The starting design is a 123-residue nanobody that sits against a cyanophage outer membrane protein-like beta-barrel domain-containing protein from Vibrio, reaching it mainly through CDR2 and CDR3. All structures and binding outcomes here are computed, and none has been measured.

Target sequence: MIKTISLASVLLFSSVAMAGLSGPYATVSSNSTMTGGSYASKDAALQVGRNMIMDVNGMSSIELSRNVRWDTNDQVDITSFELLNSQVALQEIVTSEGAIAYQPVISVSYEYRARDRD

Starting nanobody: DVQLVESGGGLVQPGGSLRLSCAASGRTFSTFSMGWFRQAPGKEREFIGAISWSGLTPYYALSEYGRFTISRDNSKNTLYLQMNSLRPEDTAVYYCAASYLLEMKGEENVDYWGQGTLVTVSS

The two are predicted to dock like this:
């Protein structure tokens, strides 16, 4: 009991010692989407989607925090944003002229740290 | 701050071409997605297209139908809009826009605006 509690307490406070004290922050995971333009060709739409994924993968934490749609009353650490996954899928749309077009849709999974303001 | 200054507007006959430029100063140009909007008399400002900070591929609003080309030269801190086959309905004030966001679709995503340059397409 005491030894197990001390080991568990040490392991929990190892993250405190390792990270410096980050206080009562908790990790939040979320998702966001981005879209490119529309293209008559699937190949063109996919190439744009690949290019957008390269731009997303190169983002700093602060850039990522601006580009994903997070909405919370909590205090957010904008330096803690991390990309977990990004992928592109094509959305097929019908234009107002009746033509078929393809739109790259980038799905972004990310996490950040936040704490209750009170 | 970033200052954006458009140039290249003017009077052109239908079927003609114009190339608009937007010179950026203040902050590093390569940190922004750049885009073009226009506002015709009596209408709301509409998105034309944008290009990411990497310059890999521009993208356009569907309404442009291939007559306009957006490009950027990060070594010159300049954004371009090439407009071909101009029509009287292209008459508008054209605005350069910059955003920290990768995705620029509407005015709510724009961080900095230029003052605009007038394009008049008339015979």
């Amino acid at each position: 009991m005491i030894k197990t509690i001390s080991l568990a307490s040490v392991l929990l406070f190892s993250s405190v010692a390792m990270a410096g004290l980050s206080g009562p922050y908790a990790t939040v995971s979320s998702n966001s989407t981005m879209t490119g333009g529309s293209y008559a060709s699937k190949d063109a739409a996919l190439q744009v989607g690949r290019n957008m994924i390269m731009d997303v993968n190169g983002m700093s934490s602060i850039e990522l925090s601006r580009n994903v749609r997070w909405d919370t009353n909590d205090q957010v650490d904008i330096t803690s944003f991390e990309l977990l996954n990004s992928q592109v899928a094509l959305q097929e749309i019908v234009t107002s002229e009746g033509a078929i077009a393809y739109q790259p849709v980038i799905s972004v999974s990310y996490e950040y740290r936040a704490r209750d303001r009170d | 701050d970033v200052q954006l200054v458009e140039s290249g507007g003017g009077l052109v006959q239908p079927g003609g071409s114009l190339r608009l430029s937007c010179a950026a100063s203040g902050r590093t140009f390569s940190t922004f997605s750049m885009g073009w909007f226009r506002q015709a008399p009596g209408k709301e400002r509409e998105f034309i297209g944008a290009i990411s900070w990497s310059g890999l591929t521009p993208y356009y609003a569907l309404s442009e139908y291939g007559r306009f080309t957006i490009s950027r030269d990060n070594s010159k801190n300049t954004l371009y809009l090439q407009m071909n086959s101009l029509r009287p309905e292209d008459t508008a004030v054209y605005y350069c826009a910059a955003s920290y966001l990768l995705e620029m679709k509407g005015e709510e995503n724009v961080d900095y605006w230029g003052q605009g340059t007038l394009v008049t397409v008339s015979s």

Residues are numbered sequentially along each chain, not by an antibody scheme. CDR2 lies along a target helix: binder S52 and S54 hydrogen-bond to target D55, binder L56 and T57 cover target V48, N51 and M54, and binder W53 rests on target M59 just beyond. In CDR3, Y100 and L101 lean on target R66, while binder L102 nestles among target M52, D55 and M59. Binder E103 and K105 hydrogen-bond to T35 on a target strand.

What does L56I/Y59F/G106R do to the starting design?

Prediction: The variant is expected to bind more tightly and becomes the parent, the best design so far, on which substitutions are made. Binder I56 keeps leucine's contacts with target N51 and M54, adding contact with D55 and a backbone hydrogen bond to N51. Binder F59 settles against target G36 and M52, where tyrosine only grazed the surface. Binder R106, like the glycine before it, finds no lasting partner. Closer CDR2 packing may explain the gain, but no substitution is tested alone.

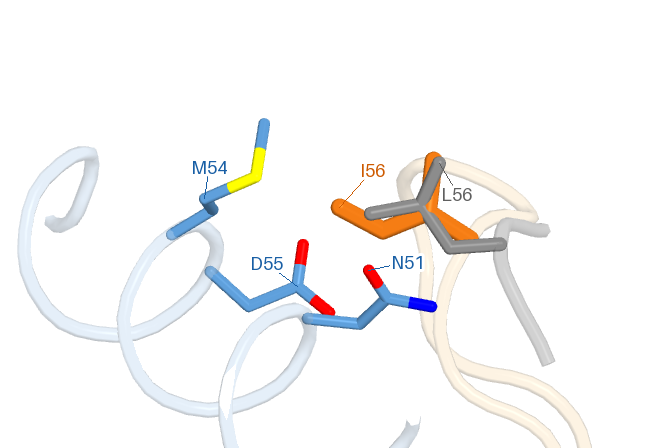
L56I is shown with the old side chain in gray, the new one in orange, and target N51, M54 and D55 in blue. Each close-up shows one of several predicted models, with close polar atoms joined by dashes; the discussion ignores those that don't recur across predictions.

How does L101G/L102R/K105R in CDR3 fare?

Prediction: Binding is far less likely, by the model, and the parent stays. In the parent, binder L101 lies against target R66 and N67, and binder L102 against target D55 and M59. The variant cannot be placed reliably, so its contacts are unknown. Trading two leucines for a flexible glycine and a charged arginine plausibly removes packing that anchors the loop.

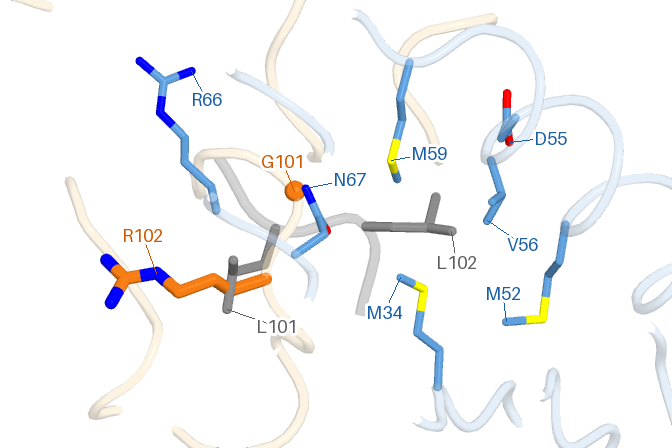
L102R and L101G are laid onto the parent's pose near target M52, D55, M59, R66 and N67.

What follows from P58T alone in CDR2?

Prediction: The substitution is expected to help, and it is carried forward. Binder P58 touches target V48 and makes a backbone hydrogen bond to target Y39, whereas threonine only brushes both, so its own contacts do not explain the gain. Nearby contacts shift, with some lost and others formed, including binder T57 on target N51 and binder F59 on target V48. Removing proline's rigid ring may let these neighbours settle differently.

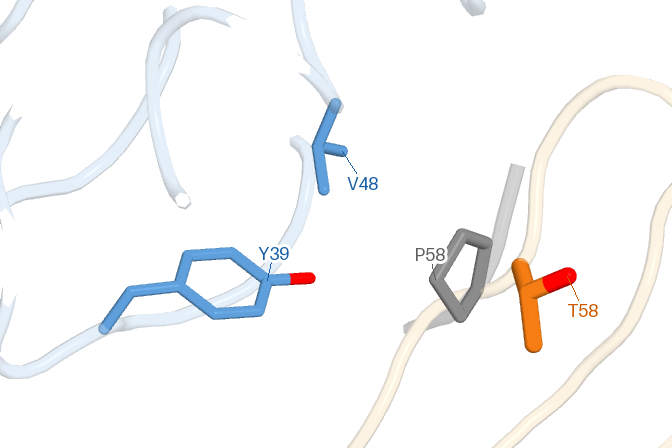
P58T appears beside target Y39 and V48.

Does T58L/F59Q/E103G change the picture?

Prediction: The predicted effect is about neutral, and the parent is kept. Binder position 58 stays at the margin. Binder Q59 gives up packing against target G36 and M52 but hydrogen-bonds to the backbone of target G37. Binder G103 loses glutamate's contact with target M34 and its hydrogen bonds to target T35. Those interactions seem dispensable here, unless the other substitutions compensate.

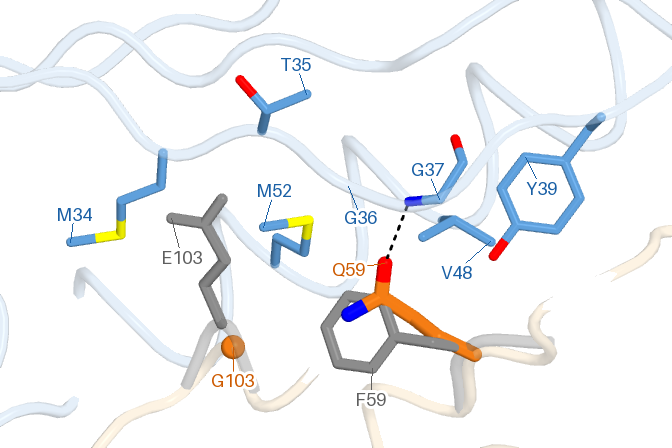
F59Q and E103G are drawn with target M34, T35, G36, G37, V48 and M52.

What happens with L102A/K105H?

Prediction: This variant is predicted to bind far more weakly and is dropped. Binder A102 retains the backbone hydrogen bond to target N67 but no longer reaches target M52, D55 or M59. Binder H105 gains packing and a hydrogen bond at target T35, where lysine has only glancing contacts nearby. The likelier cause is the lost leucine, whose nonpolar bulk suits methionines, although the pair is not separated.

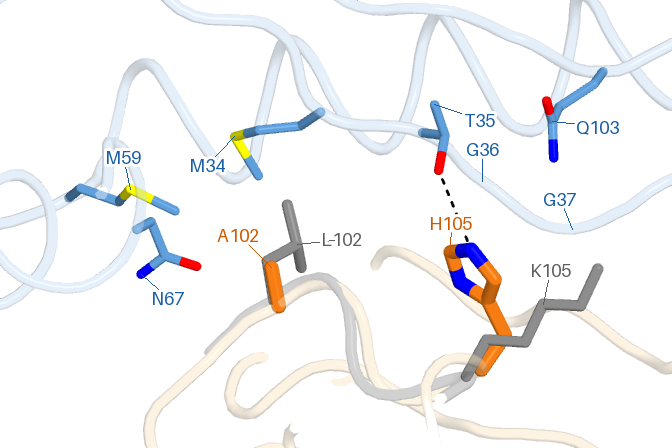
L102A and K105H are shown among target M34, T35, M59 and N67.

Where does I56Q/T57S/E103G lead?

Prediction: The predicted effect is strongly negative, so the parent stands. No dependable pose emerges. In the parent, binder I56 and T57 hold the target helix around N51, and binder E103 bonds to target T35. Since E103G is tolerated in other company, suspicion falls on the CDR2 pair, both of which shed nonpolar surface, or on disturbing both loops at once.

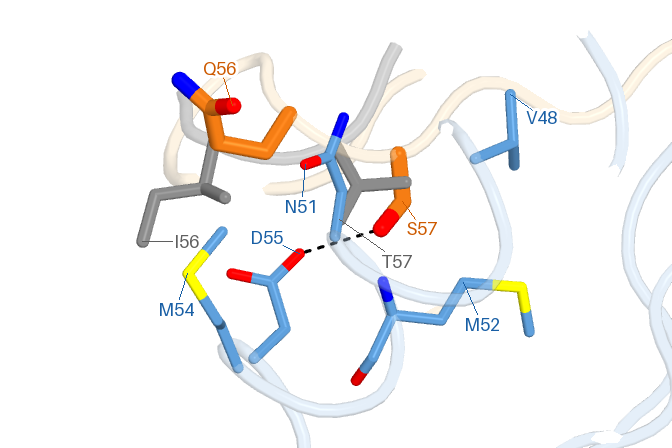
T57S and I56Q are overlaid on the parent's pose with target V48, N51, M52, M54 and D55.

What about I56S by itself?

Prediction: The substitution is expected to hurt and is not kept. Binder S56 preserves the backbone hydrogen bond to target N51 and adds a hydrogen bond to target D55, but isoleucine's packing against target N51 and M54 disappears. Binder L102 also slips off target M52. This single change suggests that covering the helix is worth more here than an extra polar bond.

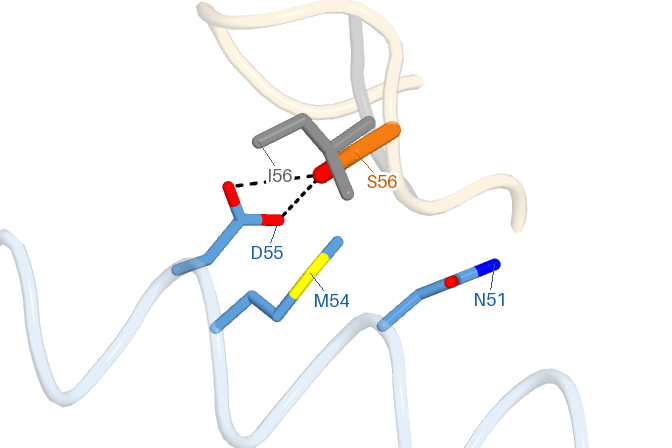
I56S is seen against target N51, M54 and D55.

How does the interface respond to T57M/F59M?

Prediction: Binding is about as likely as before, by the model, and the parent remains. At binder position 57, threonine's hydrogen bonds to target D55 and the helix backbone give way to methionine packing against target V48, N51 and M52. At binder position 59, methionine keeps contact with target G36 but loses V48 and M52. One position may be taking over the nonpolar patch that the other vacates.

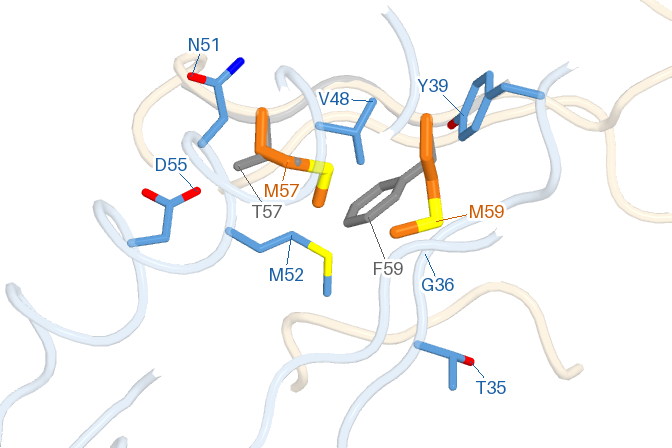
T57M and F59M appear with target G36, V48, N51, M52 and D55.

What is the effect of F59Y/L101R?

Prediction: The variant is predicted to bind more tightly and becomes the parent. Binder position 59, back to its original tyrosine, touches target G36 but releases V48 and M52. Binder R101 exchanges leucine's packing on target R66 and N67 for a hydrogen bond to the R66 backbone, despite approaching the positive charge of target R69. Binder Y60 also pairs backbone to backbone with target S38, and binder L102 reaches target M34. These additions may outweigh the losses, though neither substitution can claim the credit alone.

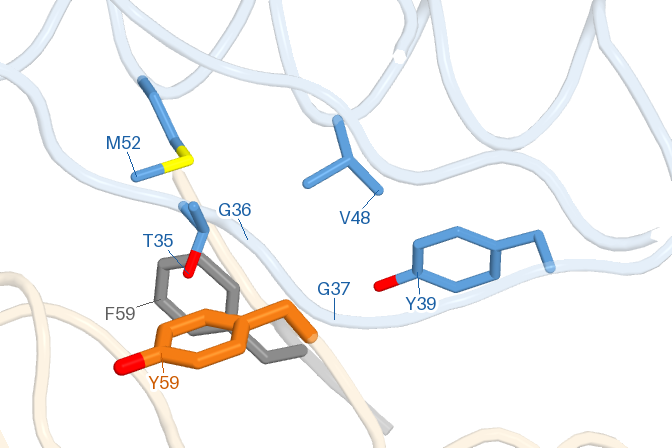
F59Y is drawn near target G36, Y39, V48 and M52.

How does W53L/I56K in CDR2 compare?

Prediction: It is less likely to bind, by the model, and is set aside. Binder W53 rests on target M59, while the smaller leucine merely skims target E63. Binder K56 keeps the backbone hydrogen bond to target N51 and still lies on M54, but stops packing against N51. Binder L102 also loses target D55 and M59. Thinner packing along this stretch is a reasonable explanation.

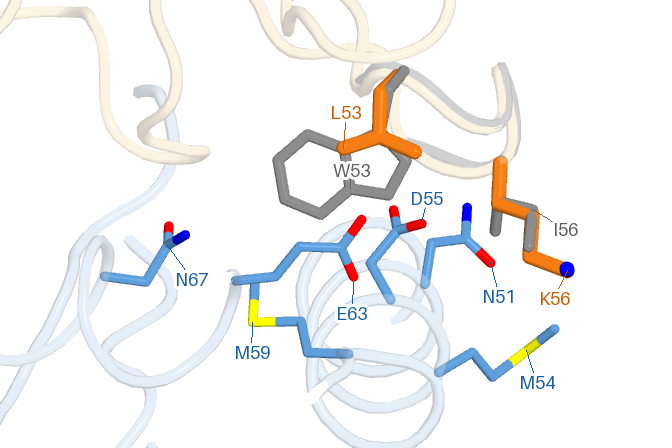
I56K and W53L are shown with target N51, M54, M59 and E63.

What does the charge reversal E103R do?

Prediction: It is expected to hurt badly, and the parent is unchanged. Binder E103 lies against target M34 and hydrogen-bonds to both the backbone and side chain of target T35. With arginine, the model finds no convincing placement. Because a variant with glycine here is tolerated, lost bonds alone seem an insufficient reason; arginine's bulk or positive charge probably suits the site poorly.

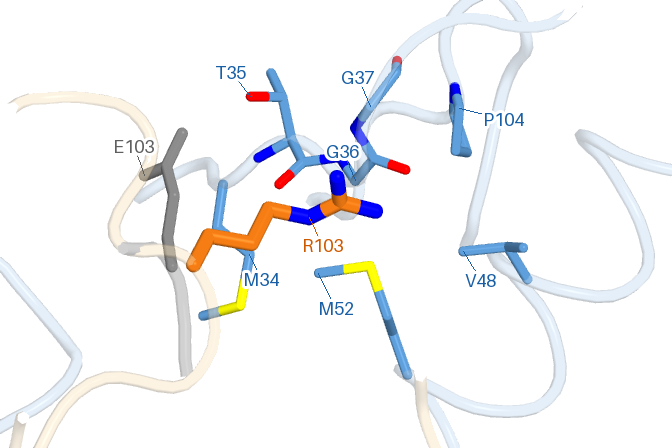
E103R is laid onto the parent's pose beside target M34, T35, G36 and M52.

And what of T31D/E103D/R106D, which introduces three aspartates?

Prediction: Predicted binding is essentially unchanged, and none is adopted. Binder position 31, in CDR1, has no persistent contact either way. The shorter binder D103 still reaches target M34 and the T35 backbone, losing the bond to the T35 side chain. Binder D106 removes a positive charge near target R69 but forms no salt bridge. These changes may each matter little, or they may cancel.

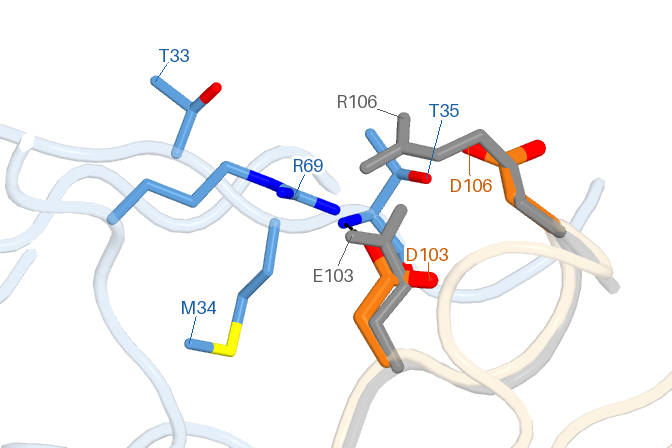
E103D and R106D appear alongside target T33, M34, T35 and R69.

What comes of I56V/L102T?

Prediction: The model makes this variant far less likely to bind, and it is discarded. Binder V56 retains isoleucine's contacts and adds target D55. Binder T102 adds a hydrogen bond to target N67 but abandons leucine's packing against target M34, M52, D55 and M59. As with alanine, the contacts point toward binder position 102, where a short side chain seems unable to fill the methionine-rich patch.

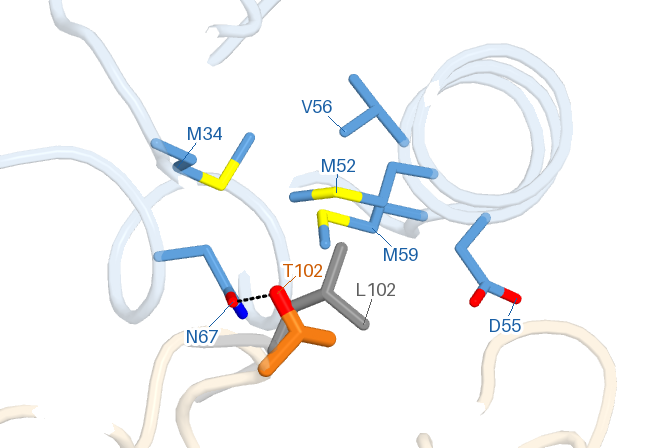
L102T is surrounded by target M34, M52, D55, V56, M59 and N67.

Does R101K make a difference?

Prediction: It is expected neither to help nor to hurt, so arginine stays. Binder K101 makes the same hydrogen bond to the backbone of target R66, without the close approach to target R69. Either long hydrogen-bond donor appears to serve, and the nearby like charge seems to cost little.

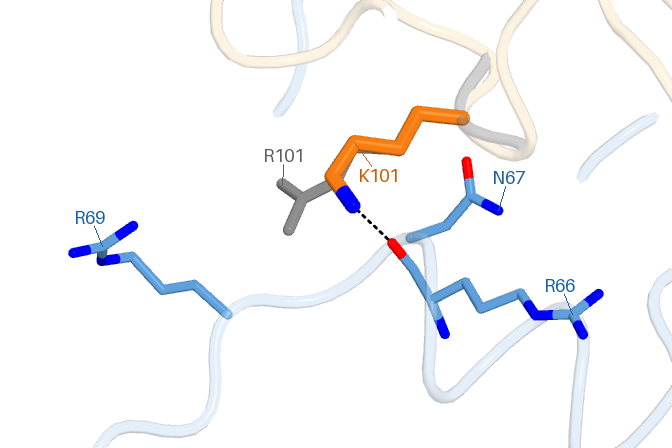
R101K is shown next to target R66, N67 and R69.

What results from S52D/Y100I/E103A?

Prediction: The variant is predicted to bind much more weakly, so the parent holds. In the parent, binder S52 hydrogen-bonds to target D55, binder Y100 leans on target R66, and binder E103 bonds to target T35. The variant's position is too uncertain for its contacts to be read. An aspartate beside target D55 may be repelled, while the other substitutions remove an aromatic ring and a hydrogen-bond acceptor, so any of the three could contribute.

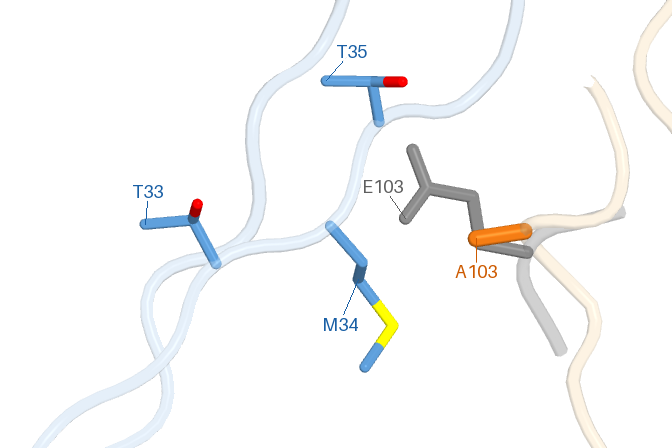
E103A is laid onto the parent's pose near target T33, M34 and T35.

How does S52T/Y59F/R106M turn out?

Prediction: The predicted effect is negative, and the parent is retained. Binder T52 keeps serine's hydrogen bond to target D55 and adds packing there. Binder F59 regains target V48 and M52, and binder M106 removes the like charge beside target R69. Elsewhere, however, binder T57 stops packing on target M52, binder L102 leaves target M34, and binder Y100 loses its backbone bond to target N67. These indirect losses may be responsible, but they cannot be traced to one substitution.

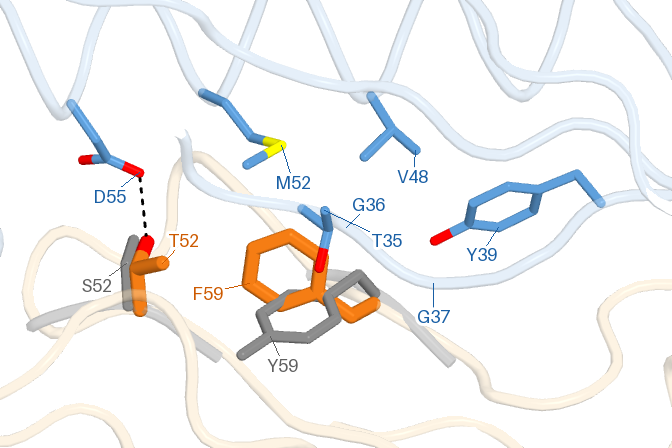
Y59F and S52T are drawn with target G36, V48, M52 and D55.

The best design overall carries L56I/P58T/L101R/G106R, with binder position 59 back at its original tyrosine. It is predicted to bind far more tightly than the starting design, and its interface is modelled with confidence.

Final nanobody: DVQLVESGGGLVQPGGSLRLSCAASGRTFSTFSMGWFRQAPGKEREFIGAISWSGITTYYALSEYGRFTISRDNSKNTLYLQMNSLRPEDTAVYYCAASYRLEMKREENVDYWGQGTLVTVSS

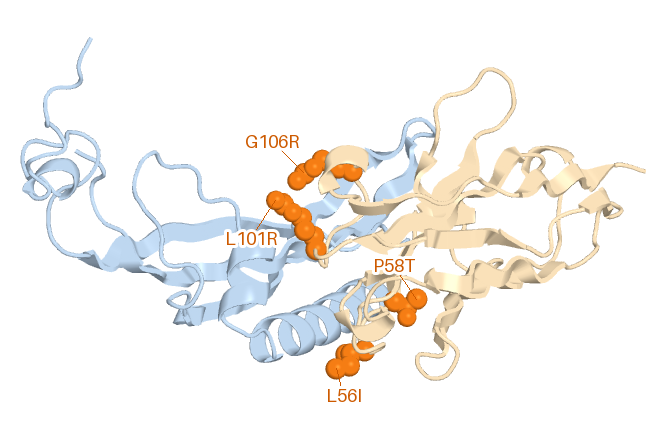
The whole final complex is shown with the target in pale blue, the binder in pale orange, and the side chains that differ from the start as orange spheres.

Against this target, the predictions favor nonpolar packing at two main sites: leucine at binder position 102, among target M34, M52 and M59, and a branched nonpolar residue such as isoleucine at binder position 56, over target N51 and M54. Around them, the best design keeps binder W53 on target M59, the small hydroxyl side chains of binder S52, S54 and T57 at target D55, and binder Y100 on target R66. Arginine or lysine at binder position 101 reaches the target R66 backbone, and glutamate or aspartate at binder position 103 suits target T35. Threonine is preferred to proline at binder position 58, while position 59 appears to accept several side chains.

The predictions disfavor serine at binder position 56 and arginine at 103, each tested alone. Combined substitutions also argue, less directly, against short or charged side chains at binder position 102, other polar residues at 56, a smaller residue at 53, and an acid at 52 facing target D55.